# Shaping a nanobody against a sigma-70 family factor

The target is a sigma-70 family RNA polymerase sigma factor from Bacillaceae. Its binding site is a mostly helical surface that mixes hydrophobic and charged side chains.

Target sequence: MSSKLERATQDHYTLAEIERTLKNRELSYSYAEQGDLDIIQLIIDSEKALELAQPTEIQRMTVDLVWRQGYNLVETGKMLGVTPQAVKFNLGLLKIKIQKVLDEWKAMDKGGEVA

Starting nanobody: EVQLVESGGGLVQPGGSLRLSCAASGRDFIFPVMAWYRQAPGKGRELVAGIIRGGPPGYADSVKGRFTISRDNAKNTLYLQMNSLRPEDTAVYYCAAVATFISGGRQRYEYSSLYWGQGTLVTVSS

Computed backbone of the complex, before any changes:
Amino acid sequence: MSSKLERATQDHYTLAEIERTLKNRELSYSYAEQGDLDIIQLIIDSEKALELAQPTEIQRMTVDLVWRQGYNLVETGKMLGVTPQAVKFNLGLLKIKIQKVLDEWKAMDKGGEVA
Amino acid sequence: EVQLVESGGGLVQPGGSLRLSCAASGRDFIFPVMAWYRQAPGKGRELVAGIIRGGPPGYADSVKGRFTISRDNAKNTLYLQMNSLRPEDTAVYYCAAVATFISGGRQRYEYSSLYWGQGTLVTVSS
């Protein structure tokens, strides 16, 4: 995992990177990069992106149960009082909101020239 | 509820030293990631050093060899030892932490949030 091409694309976060980072459990943090400040920044920016996406209360609870704790859609639906389909739908809506944050960050980096 | 409180900032001469502390409070929270950011006048906030629970520290190139980050997990306190200070180190220093709530009640769940302290001013000047 040391290709220059792969590292060059990490300056512009993808939804997949953010999702993977937010899915990490506490134990996954202990196995992450040892002392790599870029990884620490990715972790912090992932939490910031989620915050800026302004998840609804149920979307935040869904992320906590499905992504962080690994409950499946049926289990999560039971805990939240909604159907498994509603859980999946709410995750999809949240991903769209996170992608909008990432698009805004990318636009600020490249189109930040103000006339 | 999680709170981060920085202390240890002040005025110091070039070449001097300061030690910053950040006390994190929050029952039933652990802190997988803690970090120091700084914001110099007229500039953006930048990551200076970070540490993952149970892992080695990481440093920005501008502070390597001069700054040492450490944490006391029993006290949930983050430290930044700053040596060989330079005028360009002048900034407000902010503690940041990812805090993870671990439920021990009837329903097991985890959630994480990002928290910031209010900052502590470090001025390096003759």

Residues are numbered sequentially along each chain, not by an antibody scheme. Every structure and outcome here is predicted by computation, and none is measured. Each round mutates the reference, the best design so far, and is compared with it.

## Round 1: G50Y

G50, in the nanobody's CDR2, grazes target L37 and I40. With tyrosine here, the design ranks far worse. No reliable complex emerges, probably because the ring has no room.

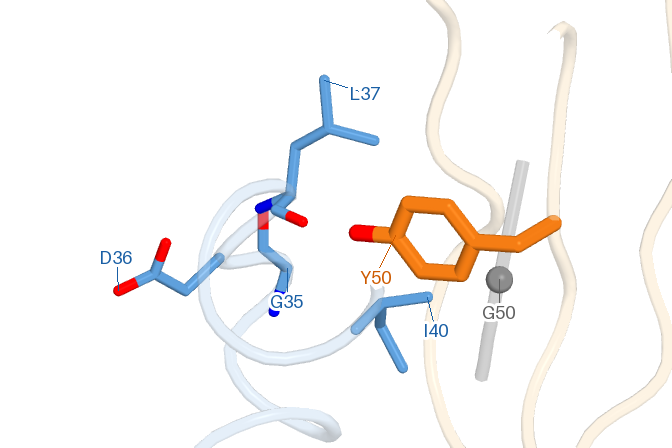
G50Y is shown with the old residue gray, the new one orange, and target G35, D36, L37 and I40 blue. The close-ups each come from a single predicted structure, whose polar contacts are dashed; the description keeps to bonds found in a majority of the models.

## Round 2: L114W

CDR3 residue L114 rests against target I44 and K48. Predicted affinity decreases with tryptophan. W114 keeps both partners, and binder Y109 gains contact with target D64, so the contacts do not explain the loss.

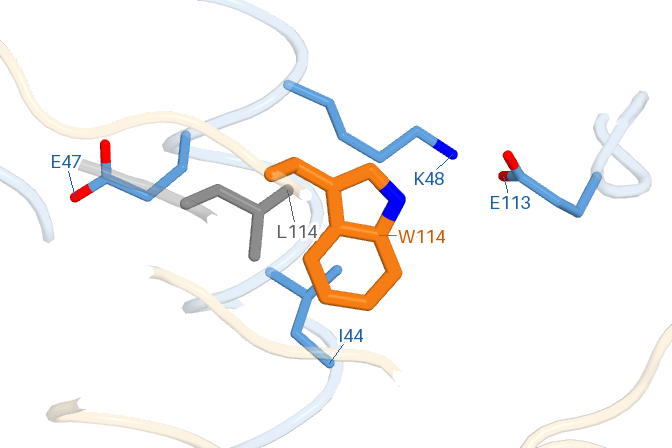
L114W is shown with target I44, E47, K48 and E113.

## Round 3: R53S

R53 in CDR2 has no lasting contact with the target. The ranking is essentially unchanged, and the reference stays. Serine finds no partner either, suggesting that this side chain contributes little.

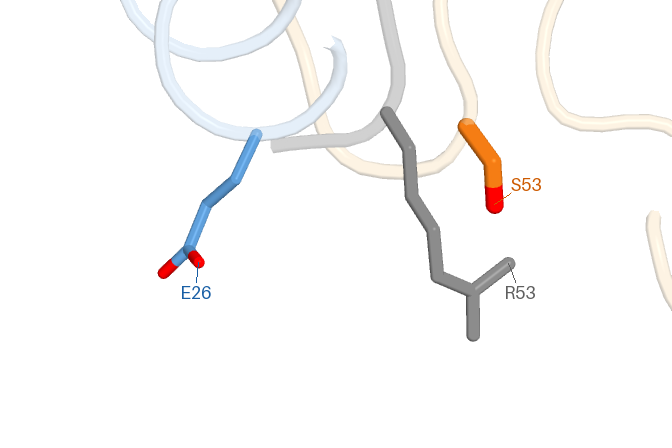
R53S is shown with target E26.

## Round 4: S113D

S113 in CDR3 brushes target E47 and R60. The predicted effect is neutral, and the mutation is not kept. Aspartate makes no steady contact, even with the oppositely charged R60.

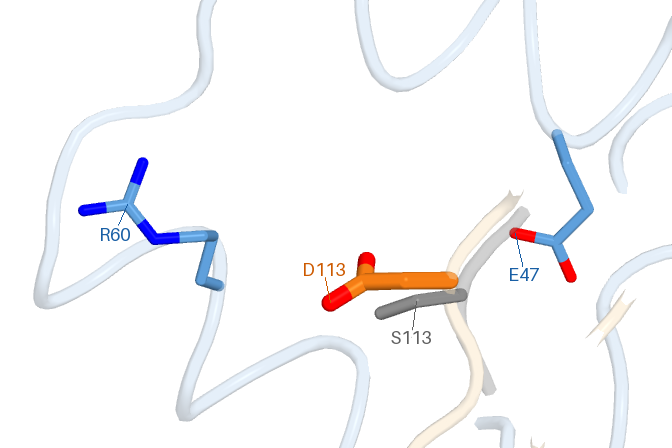
S113D appears with target E47 and R60.

## Round 5: I30R, V33F and R53N

V33 in CDR1 lies against target Y29 and I44, while binder I30 and R53 lack stable partners. Predicted affinity decreases sharply, and no convincing binding arrangement remains. Crowding by F33 is plausible, though its effect is not isolated.

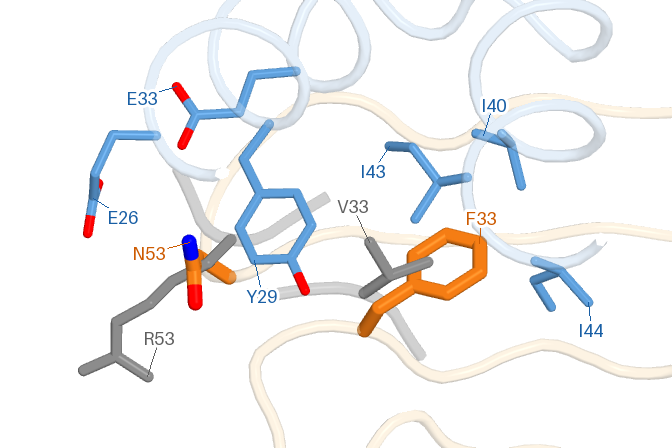
V33F and R53N are shown with target E26, Y29, E33 and I44.

## Round 6: A35D, P56F and S113M

Binder P56 sits against target Q34, while A35 lightly touches target I44 and S113 skims E47 and R60. The predicted effect is strongly negative. The nanobody cannot be placed reliably, perhaps because D35 brings charge beside a hydrophobic residue, although either larger side chain could also interfere.

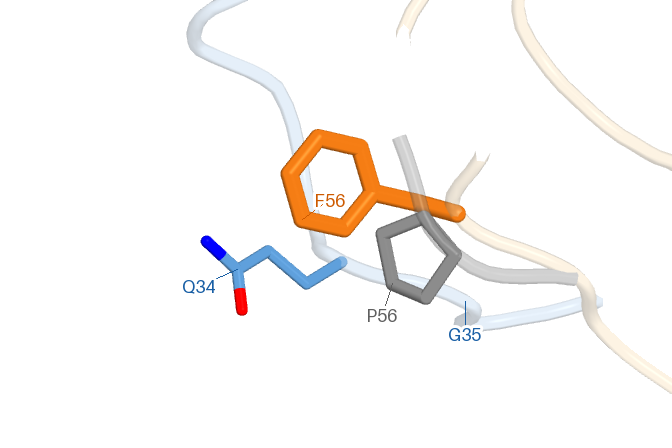
P56F is shown with target Q34 and G35, with the variant overlaid on the reference pose.

## Round 7: Q107V, R108N and L114K

In CDR3, Q107 has no steady partner, R108 grazes target Q69, and L114 contacts target I44 and K48. This variant ranks worse. The nanobody shifts: V107 brushes target D64 and Q69, N108 brushes D64, and V98 reaches I44, but K114 holds no contact. Losing the leucine's packing may contribute.

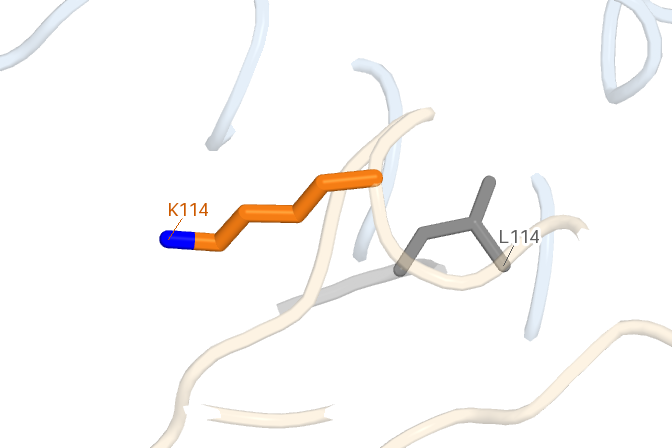
L114K is shown with the old binder overlaid on the new pose and no target residue near enough to draw.

## Round 8: G50Q

Glutamine replaces binder G50, which just reaches target L37 and I40. A large decrease in predicted affinity follows, with no dependable complex. Since a flexible polar side chain fares like tyrosine, size is the likely problem.

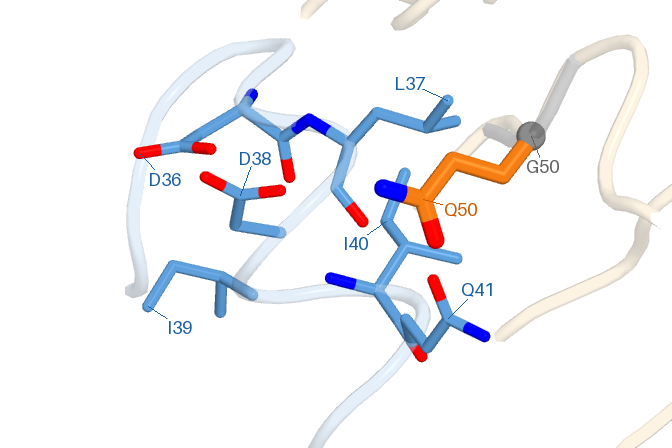
G50Q, overlaid on the reference pose, is shown with target D36 through Q41.

## Round 9: V33W, I52F and R108S

Binder V33 meets target Y29 and I44, I52 meets Y29 and A32, and R108 lightly touches Q69. The combination ranks far worse, and its placement is uncertain. Two larger rings may overfill the space around Y29, but no single mutation can be blamed.

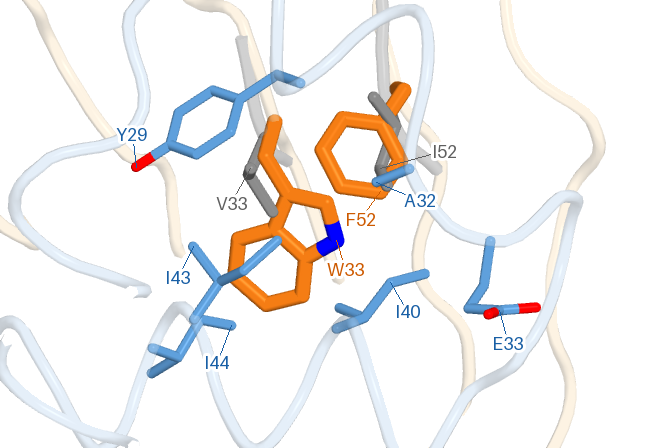
I52F and V33W, overlaid on the reference pose, appear with target Y29, A32 and I44.

## Round 10: E110A

E110 in CDR3 leans on target Q69. Predicted affinity holds about level, so the reference is retained. Alanine only skims target D64, R68 and Q69, suggesting that the glutamate is dispensable in this setting.

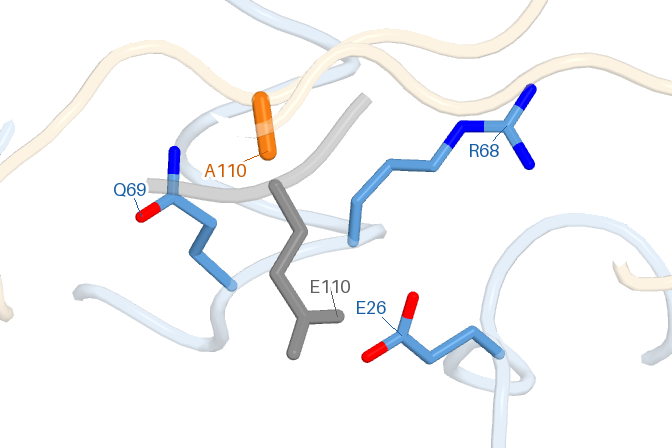
E110A is shown with target E26, R68 and Q69.

## Round 11: L114N

Asparagine replaces the binder leucine lying against target I44 and K48. The predicted effect is negative. N114 hydrogen-bonds to the target's I44 backbone, contacts E47 and K48, and bonds through its own backbone to E51; binder V98 also gains I44. These polar bonds probably fail to repay the cost of shedding water and losing a hydrophobic side chain.

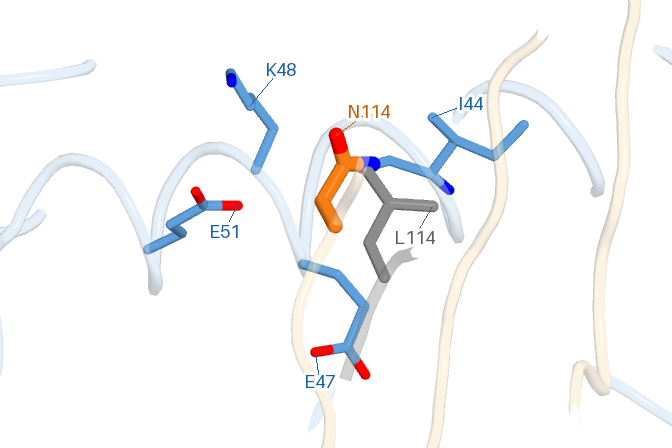
L114N appears with target I44, E47, K48 and E51.

## Round 12: V98Y

V98, near the start of CDR3, sits against target E47. Predicted affinity decreases steeply with tyrosine. There is no trustworthy complex to inspect, but the ring is probably too large for the valine's space.

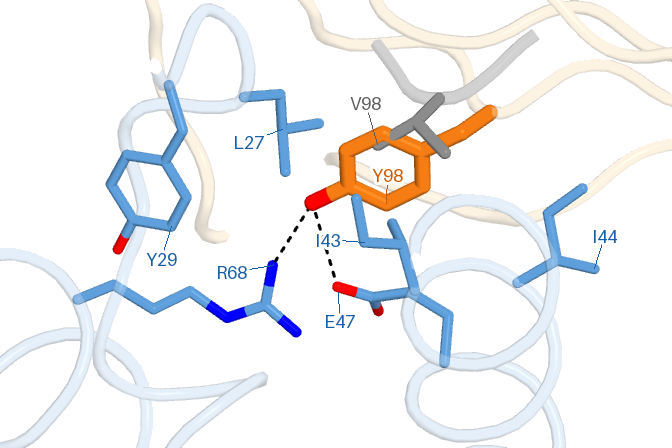
V98Y is shown with target Y29, I43, I44, E47 and R68.

## Round 13: P56K

P56 in CDR2 contacts target Q34. The lysine variant ranks better and becomes the reference. K56 keeps that contact and adds a hydrogen bond between its backbone and that of target E33. Proline lacks an amide hydrogen and restricts the chain, so its removal may matter more than lysine's charge.

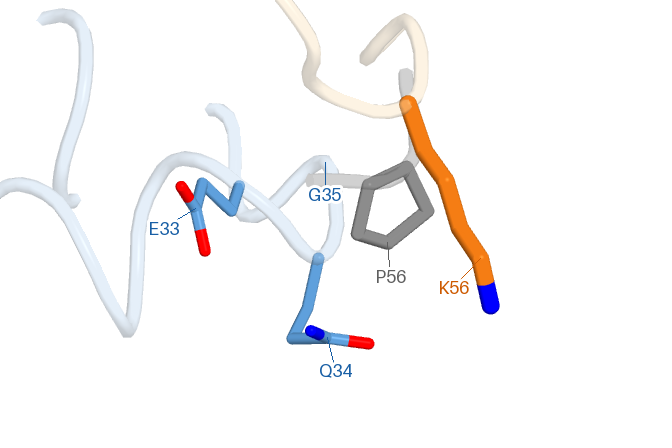
P56K is shown with target E33, Q34 and G35.

## Round 14: G50R, K56L and S112G

Binder G50 grazes target L37 and I40, K56 engages E33 and Q34, and S112 hydrogen-bonds to R68. Together the mutations have a strongly negative predicted effect, leaving no credible complex. Crowding by R50 would fit rounds 1 and 8, though the other changes may add to the loss.

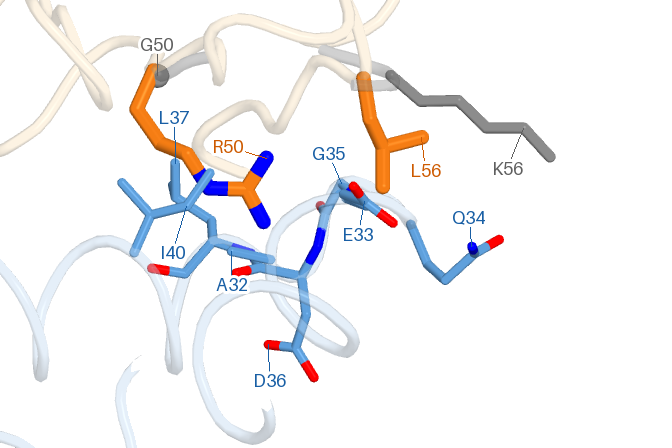
K56L and G50R, overlaid on the reference pose, appear with target E33, Q34, L37 and I40.

## Round 15: G50I, P57Q and R108Q

Binder G50 skims target L37 and I40, P57 brushes G35, and the backbone of R108 hydrogen-bonds to Q69. The design ranks far worse, with no well-defined binding geometry. Bulk at position 50 is again a suspect, although the three effects cannot be separated.

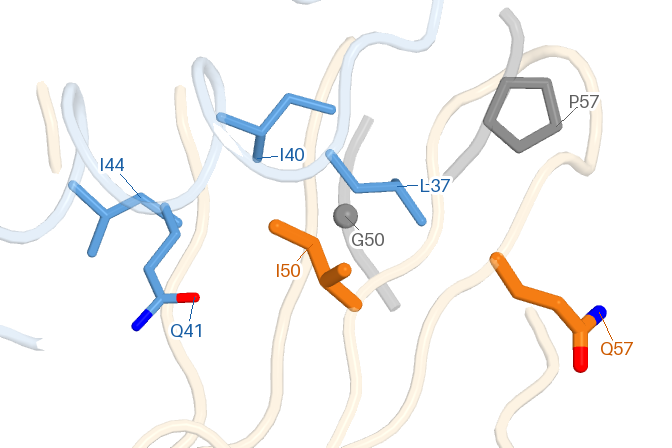
G50I and P57Q are shown with target L37, I40, Q41 and I44.

## Round 16: F31L, Y111S and S112T

Binder F31 has no stable partner, Y111 rests on target R60, and S112 hydrogen-bonds to target R68. Predicted affinity increases, and all three mutations enter the reference.

T112 keeps the R68 bond and both touches and hydrogen-bonds to target E47. S111 only grazes R68, and L31 makes no steady contact. Binder Q107 now meets target M61, and binder Y109 meets E57 and R60. CDR3 appears to settle more closely, but the credit belongs to the set.

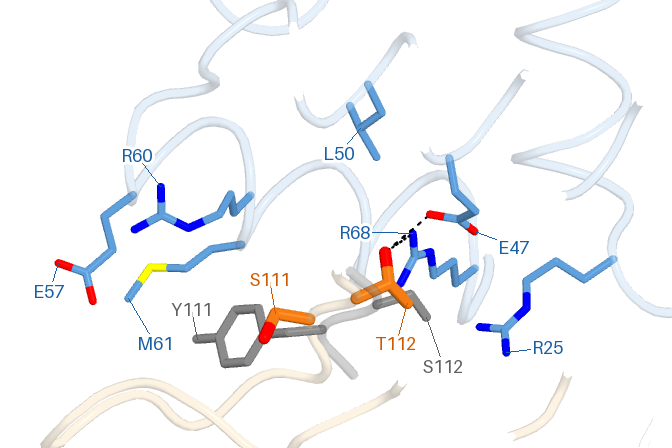
S112T and Y111S appear with target E47, E57, R60, M61 and R68.

## Round 17: I52F, Q107R and E110L

Binder I52 contacts target Y29, A32 and E33, and Q107 contacts M61. Binder E110 forms salt bridges with target R25 and R68 and a backbone hydrogen bond to D64, whose like charge lies close by. The variant ranks worse and is set aside.

The nanobody shifts, moving F52 onto target I39, I40 and I43, and V33 from I44 to I43. R107 has no steady partner, while L110 touches Q69 and bonds to it through the backbone. Binder K56 loses its bond to E33, and Y109 loses E57. The larger ring, the missing salt bridges or the new arginine could each contribute.

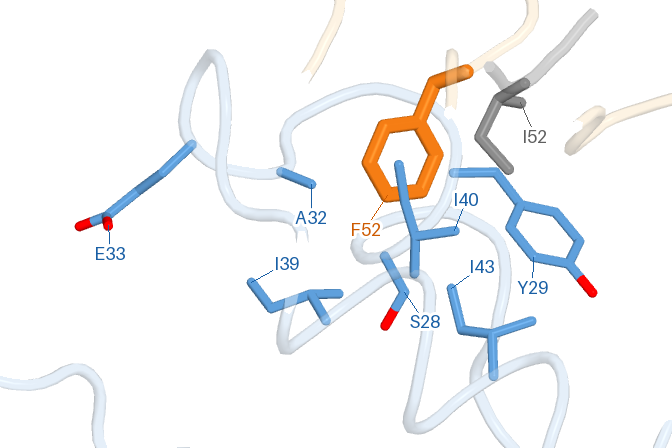
I52F is shown with target Y29, A32, E33, I39, I40 and I43.

## What this target wants from a binder

The best design is the round 16 variant, carrying F31L, P56K, Y111S and S112T. It ranks far better than the start, and its interface is predicted with confidence.

Final nanobody: EVQLVESGGGLVQPGGSLRLSCAASGRDFILPVMAWYRQAPGKGRELVAGIIRGGKPGYADSVKGRFTISRDNAKNTLYLQMNSLRPEDTAVYYCAAVATFISGGRQRYESTSLYWGQGTLVTVSS

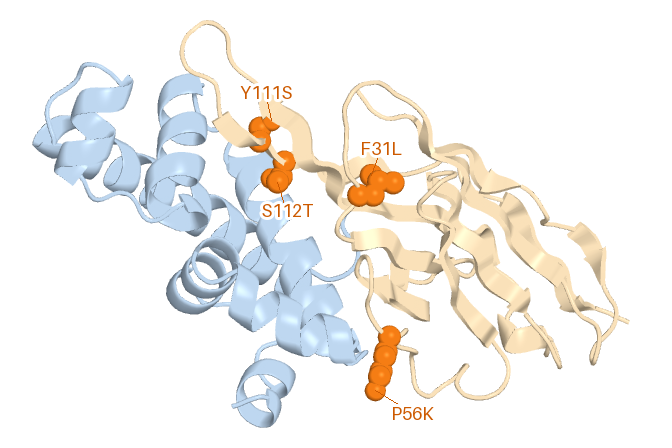
The final complex shows the target in pale blue and the nanobody in pale orange, with mutated side chains as orange spheres.

The predictions favor closely fitted hydrophobic side chains around target Y29 and I44. Binder P32, V33 and I52 cover Y29, while V33, Y37 and L114 cover I44. Framework L47 extends this surface to target L37 and Q41. Glycine is preferred at binder position 50, valine over tyrosine at 98, and leucine over tryptophan or asparagine at 114.

Around that core, they favor polar contacts, including a backbone at binder position 56 that can bond to target E33. In CDR3, small S111 accompanies T112, whose hydroxyl links target E47 and R68. Binder Q107 meets target M61, and aromatic Y109 lies across E57, R60, M61 and D64. Acidic E110 pairs with target R25 and R68, although its value in this final setting is not isolated.

The predictions argue against bulk at binder positions 50 and 98 and against trading hydrophobic packing for hydrogen bonds at 114. Aromatic rings at 33 and 52 also look unfavorable, with less certainty because they appear only alongside other mutations.